# Fitting a nanobody to a Brevibacterium ATP-binding protein

This site on a Brevibacterium ATP-binding protein poses a mixed chemical problem: a helix and neighbouring strands place greasy side chains among acidic, basic and polar ones, and a binder must accommodate them together.

Target: MEIKIGITQSTREITVESDLDAQQLKELVDSALTNRTPLVLEDGQRRVVVPADSIAYVDSGPSTQGRVGFGIS

Starting nanobody: QVQLVESGGGSVQAGGSLRLSCAASGNISRINTMGWFRQGPGKEREGVASILLAYSTPYYTDSVKGRFTISQDNAKNTIYLQMNSLKPEDTAMYFCAGRTAASLGLKHAEWWDYWGRGTQVTVSS

Backbone model:
């Protein structure tokens, strides 16, 4: 899935590709907020660490399908 | 300050089952996620399964999905790994691990905070 994390007091949005499902993501976010611990998501070699009090929203949806570039200029 | 103690390892024939246990003790209130990693001969340590303790939310590496089940008993501060339909390639030292961050990811063992000493699982053909 593609996960988008909104950051408090920022217009920037973090995008993460993850193999979590929606329920796993919801429970991770709930745990981070309740326990005031960082939310940590893995995207290949990329480690995305978001402090609990910096999370404004979490939005998830289908992964962007890979594109095969034919006719590349 | 944190101790993780594995048990339940042993030898079994292919197709068999084993159940691993990991008891956590000490200053464990900050642990959000526990899990199992394994290391076969000459291989790097790889993630097997993880569980988010607050919700019992499981996560599995692809090679064990449908065969292994991670679970917990909150009252005993213990997690389990039920391993069914075992294959010779499951032979490894299995390590219990714990983590303070809210995460289920298994790709990077080096990002986990606490480790047990491991229990050997051997699956013969």
């Amino acid at each position: 899935m593609e996960i988008k994390i909104g950051i408090t007091q920022s217009t920037r949005e973090i995008t993460v590709e993850s193999d979590l499902d929606a329920q796993q993501l919801k429970e991770l976010v709930d745990s981070a907020l309740t326990n005031r611990t960082p939310l940590v998501l893995e995207d290949g070699q990329r480690r995305v660490v978001v402090p609990a009090d910096s999370i404004a929203y979490v939005d998830s949806g289908p992964s962007t399908q890979g594109r095969v570039g034919f006719g590349i200029s | 300050q944190v101790q993780l103690v594995e048990s339940g390892g042993g030898s079994v024939q292919a197709g068999g089952s084993l159940r691993l246990s990991c008891a956590a003790s000490g200053n464990i209130s900050r642990i959000n996620t526990m899990g199992w990693f394994r290391q076969g001969p000459g291989k790097e340590r790889e993630g097997v399964a993880s569980i988010l303790l607050a919700y019992s939310t499981p996560y599995y590496t692809d090679s064990v999905k449908g065969r292994f089940t991670i679970s917990q008993d909150n009252a005993k501060n213990t997690i389990y790994l039920q391993m069914n339909s075992l294959k010779p390639e499951d032979t490894a030292m299995y390590f219990c691990a714990g983590r303070t961050a809210a995460s289920l990811g298994l790709k990077h063992a080096e990002w986990w905070d606490y480790w047990g000493r491991g229990t050997q699982v051997t699956v013969s053909s």

All structures here are modelled, and every effect on binding is predicted rather than measured. Numbering is sequential along each chain. Replacements are made in the nanobody, always on the best design so far, called the parent sequence.

## Y55Q and P58K

Problem: In CDR2, Y55 rests on target E27, D30 and S31, and the P58 backbone hydrogen-bonds to target Q24. What's the likely effect of Y55Q with P58K?

Solution: Likely a loss in binding. No reliable pose emerges; the aromatic surface or proline's rigidity may be missed.

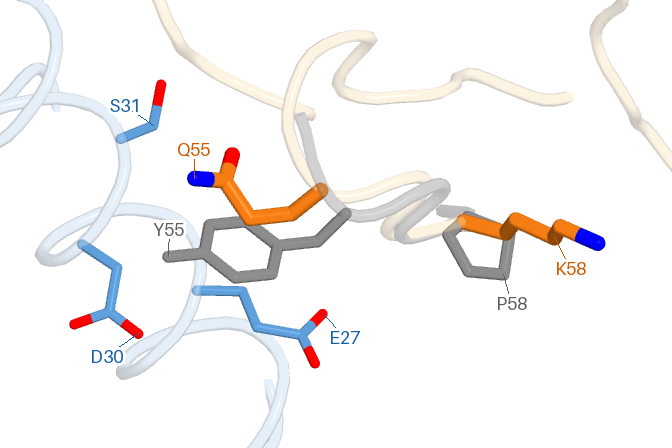
Y55Q and P58K, with old side chains gray, new ones orange, and target E27, D30 and S31 blue. The close-ups each come from a single predicted structure, whose polar contacts are dashed; the text goes by what most predictions agree on, which may be fewer bonds.

## S103N and L104D

Problem: In CDR3, S103 hydrogen-bonds to the target's V40 backbone, and L104 contacts target L20, Q24 and L28. Is S103N with L104D affinity-enhancing, affinity-reducing or affinity-neutral?

Solution: Predicted to be strongly affinity-reducing. The pose is uncertain, but aspartate probably suits the target's leucines poorly.

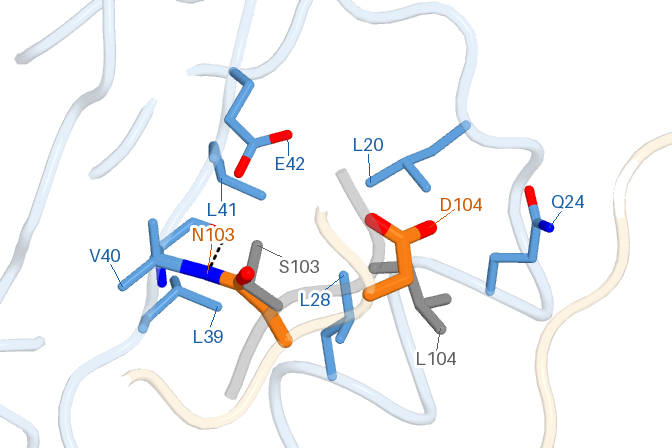
S103N and L104D near target L20, L28 and V40.

## L52F and L106F

Problem: L52 lies against target helix residues E27, L28 and S31, while L106 grazes target E42. Do L52F and L106F strengthen binding?

Solution: No, predicted binding gets much weaker. The mutant cannot be placed confidently, perhaps because a ring is too bulky.

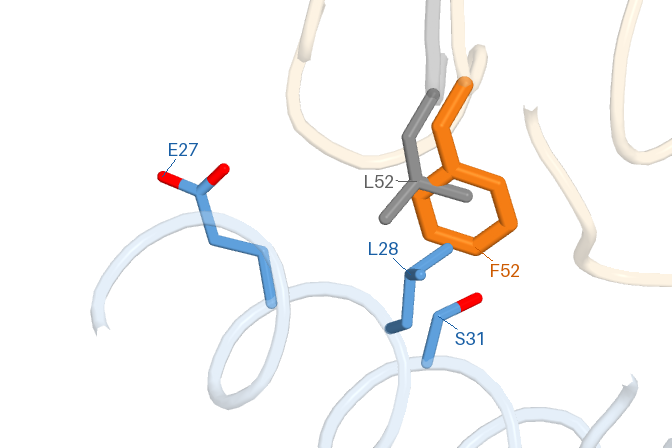
L52F beside target E27, L28 and S31.

## L52K and S103D

Problem: L52 meets the target helix, and S103 touches target V40. Any binding penalty from L52K with S103D?

Solution: Yes, a large predicted penalty, without a dependable pose. Burying either new charge could be costly.

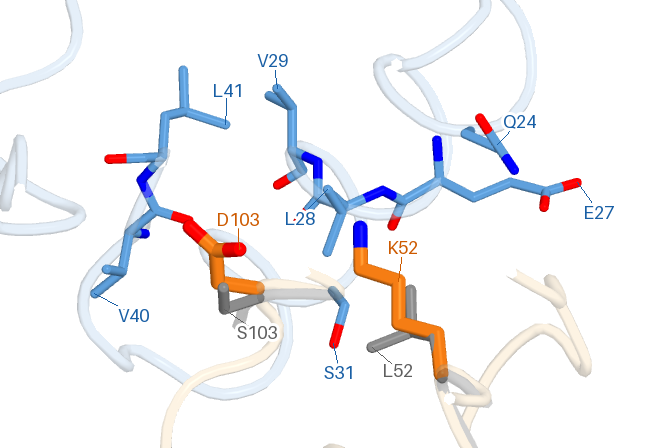
L52K and S103D laid onto the parent's pose, near target E27, L28 and V40.

## T100V and W111Y

Problem: T100 brushes target T37, and W111 leans on target R47. How do T100V and W111Y affect binding?

Solution: Positively, by a large predicted margin, and this mutant becomes the parent sequence. Both positions keep their contacts. New hydrogen bonds join the L106 backbone to target E42 and H108 to the target's Q45 backbone, while Y55 leaves target S31. The pair may help CDR3 settle along the strands.

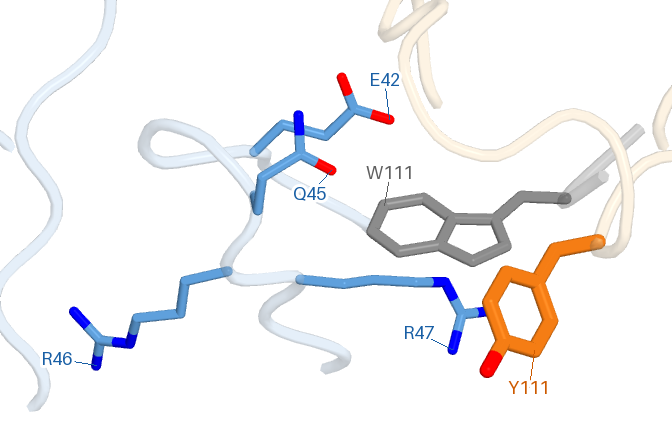
W111Y with target E42, Q45 and R47.

## Y59L and G105T

Problem: Y59 hydrogen-bonds to target D19 and touches target L20; G105 just reaches target E42. What's the likely effect of Y59L with G105T?

Solution: Likely a large loss, with the pose unresolved. Leucine lacks tyrosine's hydroxyl, and threonine may strain CDR3.

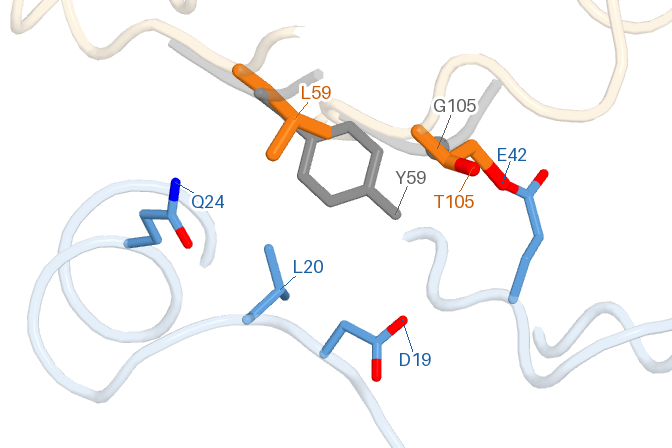
Y59L and G105T near target D19, L20 and E42.

## L52I and Y111F

Problem: L52 contacts target E27, L28 and S31, and Y111 contacts target R47. Do L52I and Y111F enhance affinity, reduce it or neither?

Solution: The prediction is affinity-neutral, so the parent sequence stays. I52 loses target S31, F111 retains target R47, and packing increases elsewhere. The Y111 hydroxyl appears dispensable.

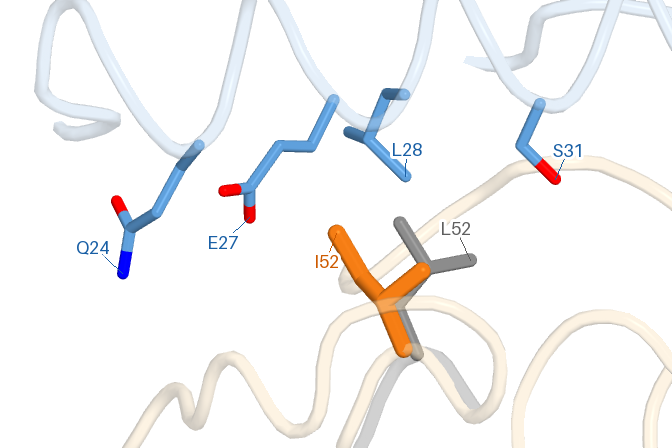
L52I beside target E27, L28 and S31.

## G105S and K107R

Problem: G105 skims target E42, to which the K107 backbone hydrogen-bonds. Do G105S and K107R strengthen binding?

Solution: No, modelled binding gets far weaker. S105 bonds to target E42 and R107 to the target's G44 backbone, but binder positions 106 to 108 lose their earlier hydrogen bonds. Serine may compete with the loop's backbone for target E42.

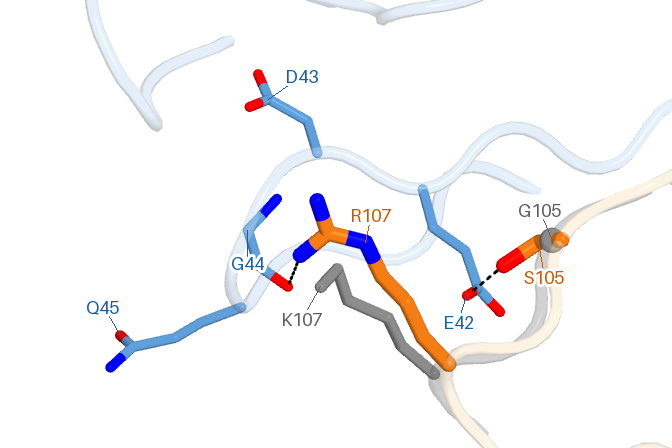
G105S and K107R near target E42 and G44.

## L104N and L106E

Problem: L104 sits against target Q24 and L28, and the L106 backbone bonds to target E42. Any penalty from L104N with L106E?

Solution: Yes, a heavy one is predicted, and no trustworthy pose results. Lost hydrophobic packing and repulsion from target E42 are both plausible causes.

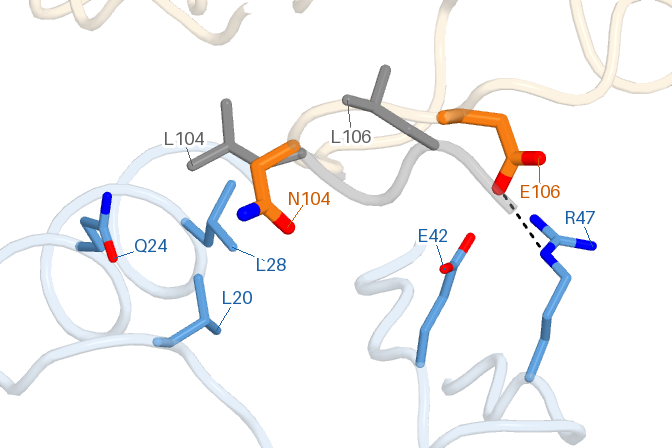
L104N and L106E with target Q24, L28 and E42.

## R30S and K107R

Problem: R30 in CDR1 has no lasting target contact, while K107 engages target E42. What's the effect of R30S with K107R?

Solution: Positive, as computed, and both replacements carry forward. R107 keeps its backbone bond to target E42 and adds packing and a hydrogen bond at target G44. This suggests G105S caused the earlier loss alongside K107R, although R30S may contribute here.

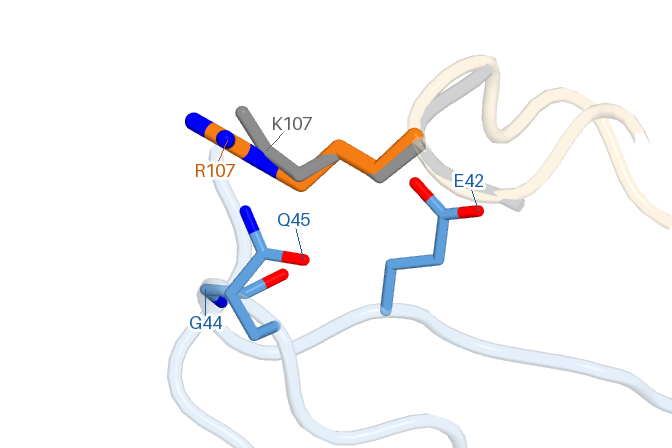
K107R beside target E42, G44 and Q45.

## A54Q and R99E

Problem: A54 makes no consistent contact, and R99 sits near the target's similarly charged R47. What's the likely effect of A54Q with R99E?

Solution: Likely a gain in binding, and both join the parent sequence. Q54 hydrogen-bonds to target N35, and E99 forms a salt bridge with target R47. Together these probably outweigh the loss of S103's hydrogen bond to target V40.

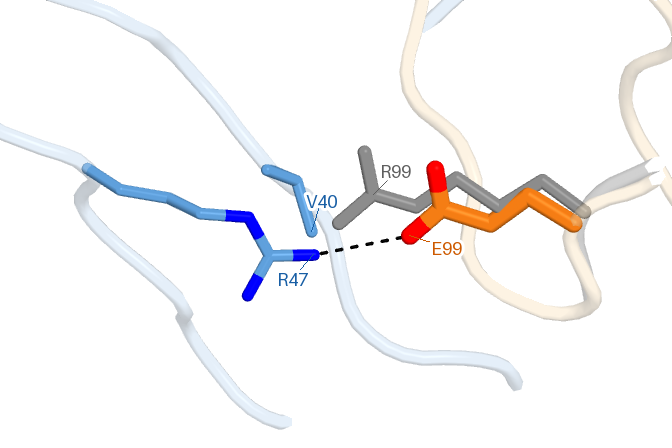
R99E with target V40 and R47.

## T57E and L106P

Problem: T57 hydrogen-bonds to target E27, and the L106 backbone to target E42. Is T57E with L106P affinity-enhancing, affinity-reducing or affinity-neutral?

Solution: Sharply affinity-reducing in the model. E57 bonds to target Q23 but brings negative charge beside target E27. Proline has no backbone NH, and both P106 and R107 lack the backbone bonds to target E42. Either replacement could explain the loss.

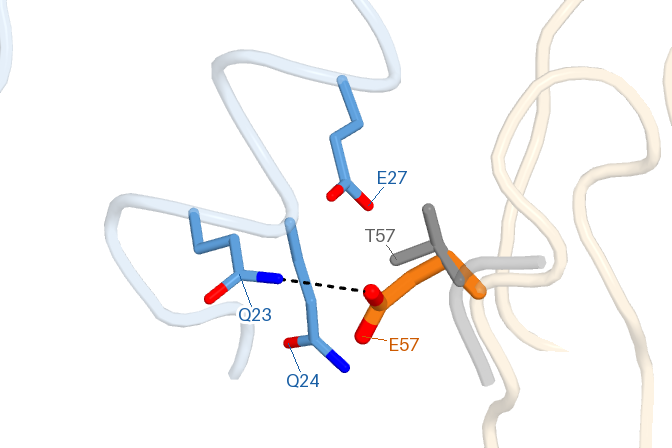
T57E near target Q23, Q24 and E27.

## A102F and L106Y

Problem: A102 nestles against target S31 and A32 and pairs backbones with target P38 and V40; L106 bonds to target E42. Do A102F and L106Y strengthen binding?

Solution: No, much weaker binding is expected. Y106 keeps its backbone bond, but F102 loses the pairing, and binder N32 loses its bonds to target N35 and T37. The F102 ring probably wedges the surfaces apart.

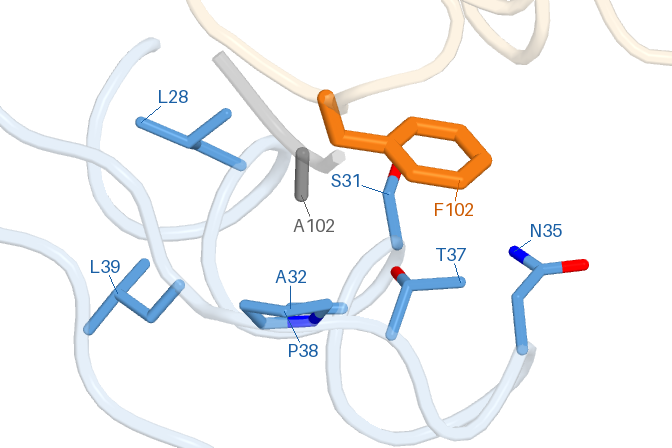
A102F among target S31, N35, T37 and P38.

## Y55K and S103G

Problem: Y55 covers target E27 and D30, and S103 touches target V40. Any penalty from Y55K with S103G?

Solution: None predicted, and no bonus either, so neither is kept. K55 contacts only target E27, and G103 hardly reaches the target. Added helix packing by binder Q54, T57 and L104 may compensate.

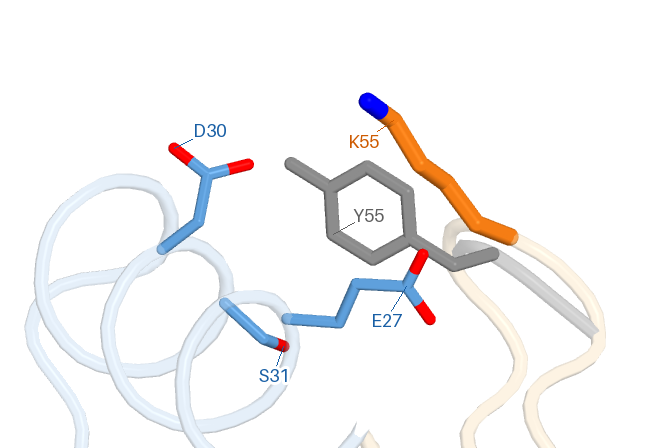
Y55K beside target E27, D30 and S31.

## L52I and T57V

Problem: L52 rests on the target helix, where T57 hydrogen-bonds to target E27. What's the effect of L52I with T57V?

Solution: Negative, by prediction. I52 loses target S31, and V57 packs along the helix, bonding to target E27 only through its backbone. Since L52I is tolerated in an earlier pair, threonine's missing hydroxyl is the likelier cause.

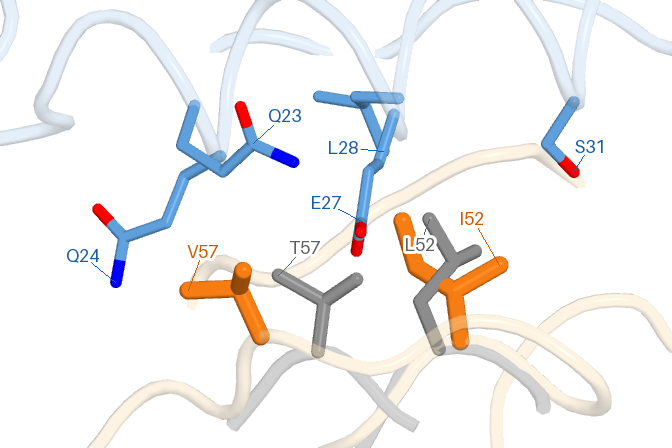
L52I and T57V with target Q24, E27 and L28.

## E99L and L106I

Problem: E99 pairs with target R47, and the L106 backbone with target E42. What's the likely effect of E99L with L106I?

Solution: Likely no real change, and the parent sequence stands. I106 preserves the backbone bond, while L99 gives up the salt bridge. Avoiding positive charge here may matter more than forming an ion pair.

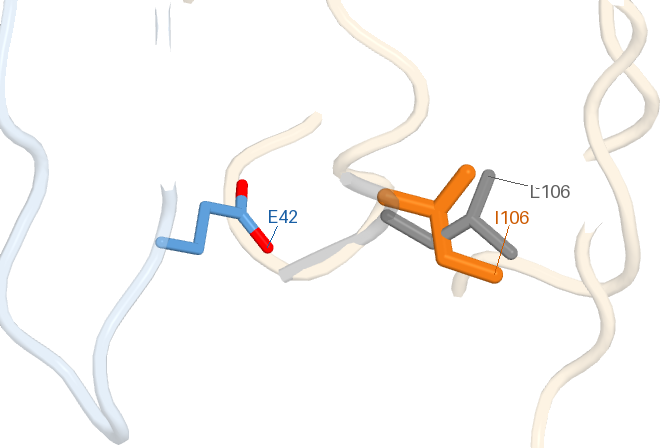
L106I next to target E42.

## V100N and G105S

Problem: V100 and G105 make only glancing contact with target T37 and E42, respectively. Do V100N and G105S enhance affinity, reduce it or neither?

Solution: They greatly reduce predicted affinity. N100 still brushes target T37. S105 again bonds to target E42 as the L106 and R107 backbones let go, supporting the idea of competition.

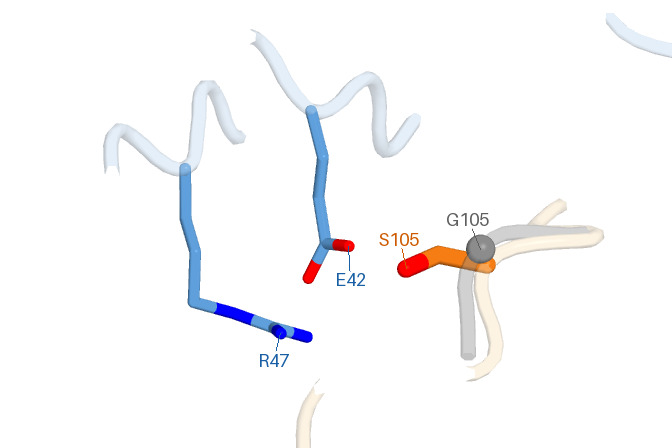
G105S with target E42 and R47.

## What this target wants

The best design carries R30S, A54Q, R99E, T100V, K107R and W111Y. Its interface is confidently modelled, and it is predicted to bind far better than the start.

Final nanobody: QVQLVESGGGSVQAGGSLRLSCAASGNISSINTMGWFRQGPGKEREGVASILLQYSTPYYTDSVKGRFTISQDNAKNTIYLQMNSLKPEDTAMYFCAGEVAASLGLRHAEYWDYWGRGTQVTVSS

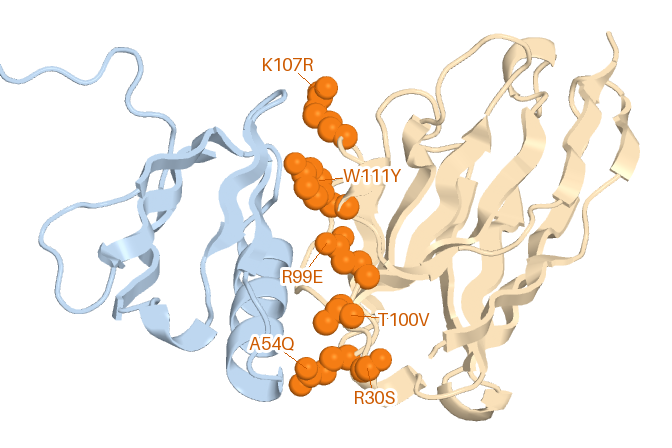
The final complex, with the target pale blue, the binder pale orange and replaced side chains as orange spheres.

Because replacements come in pairs, individual preferences are inferences. Around the target helix, the predictions favor aliphatic side chains at binder positions 52 and 104, and hydrogen bonds from N32, Q54, T57 and Y59. Along the strands, they favor small A102 and G105, which appear to let the CDR3 backbone bond to target P38, V40 and E42. They also favor valine at binder position 100, arginine at 107, a single aromatic ring at 111 and an acidic or neutral residue at 99.

The predictions disfavor bulk at 102, polar residues at 104, a ring or charge at 52, acid at 57, and proline at 106. They also warn against gaining a side-chain hydrogen bond, as S105 does, at the expense of the loop's backbone bonds.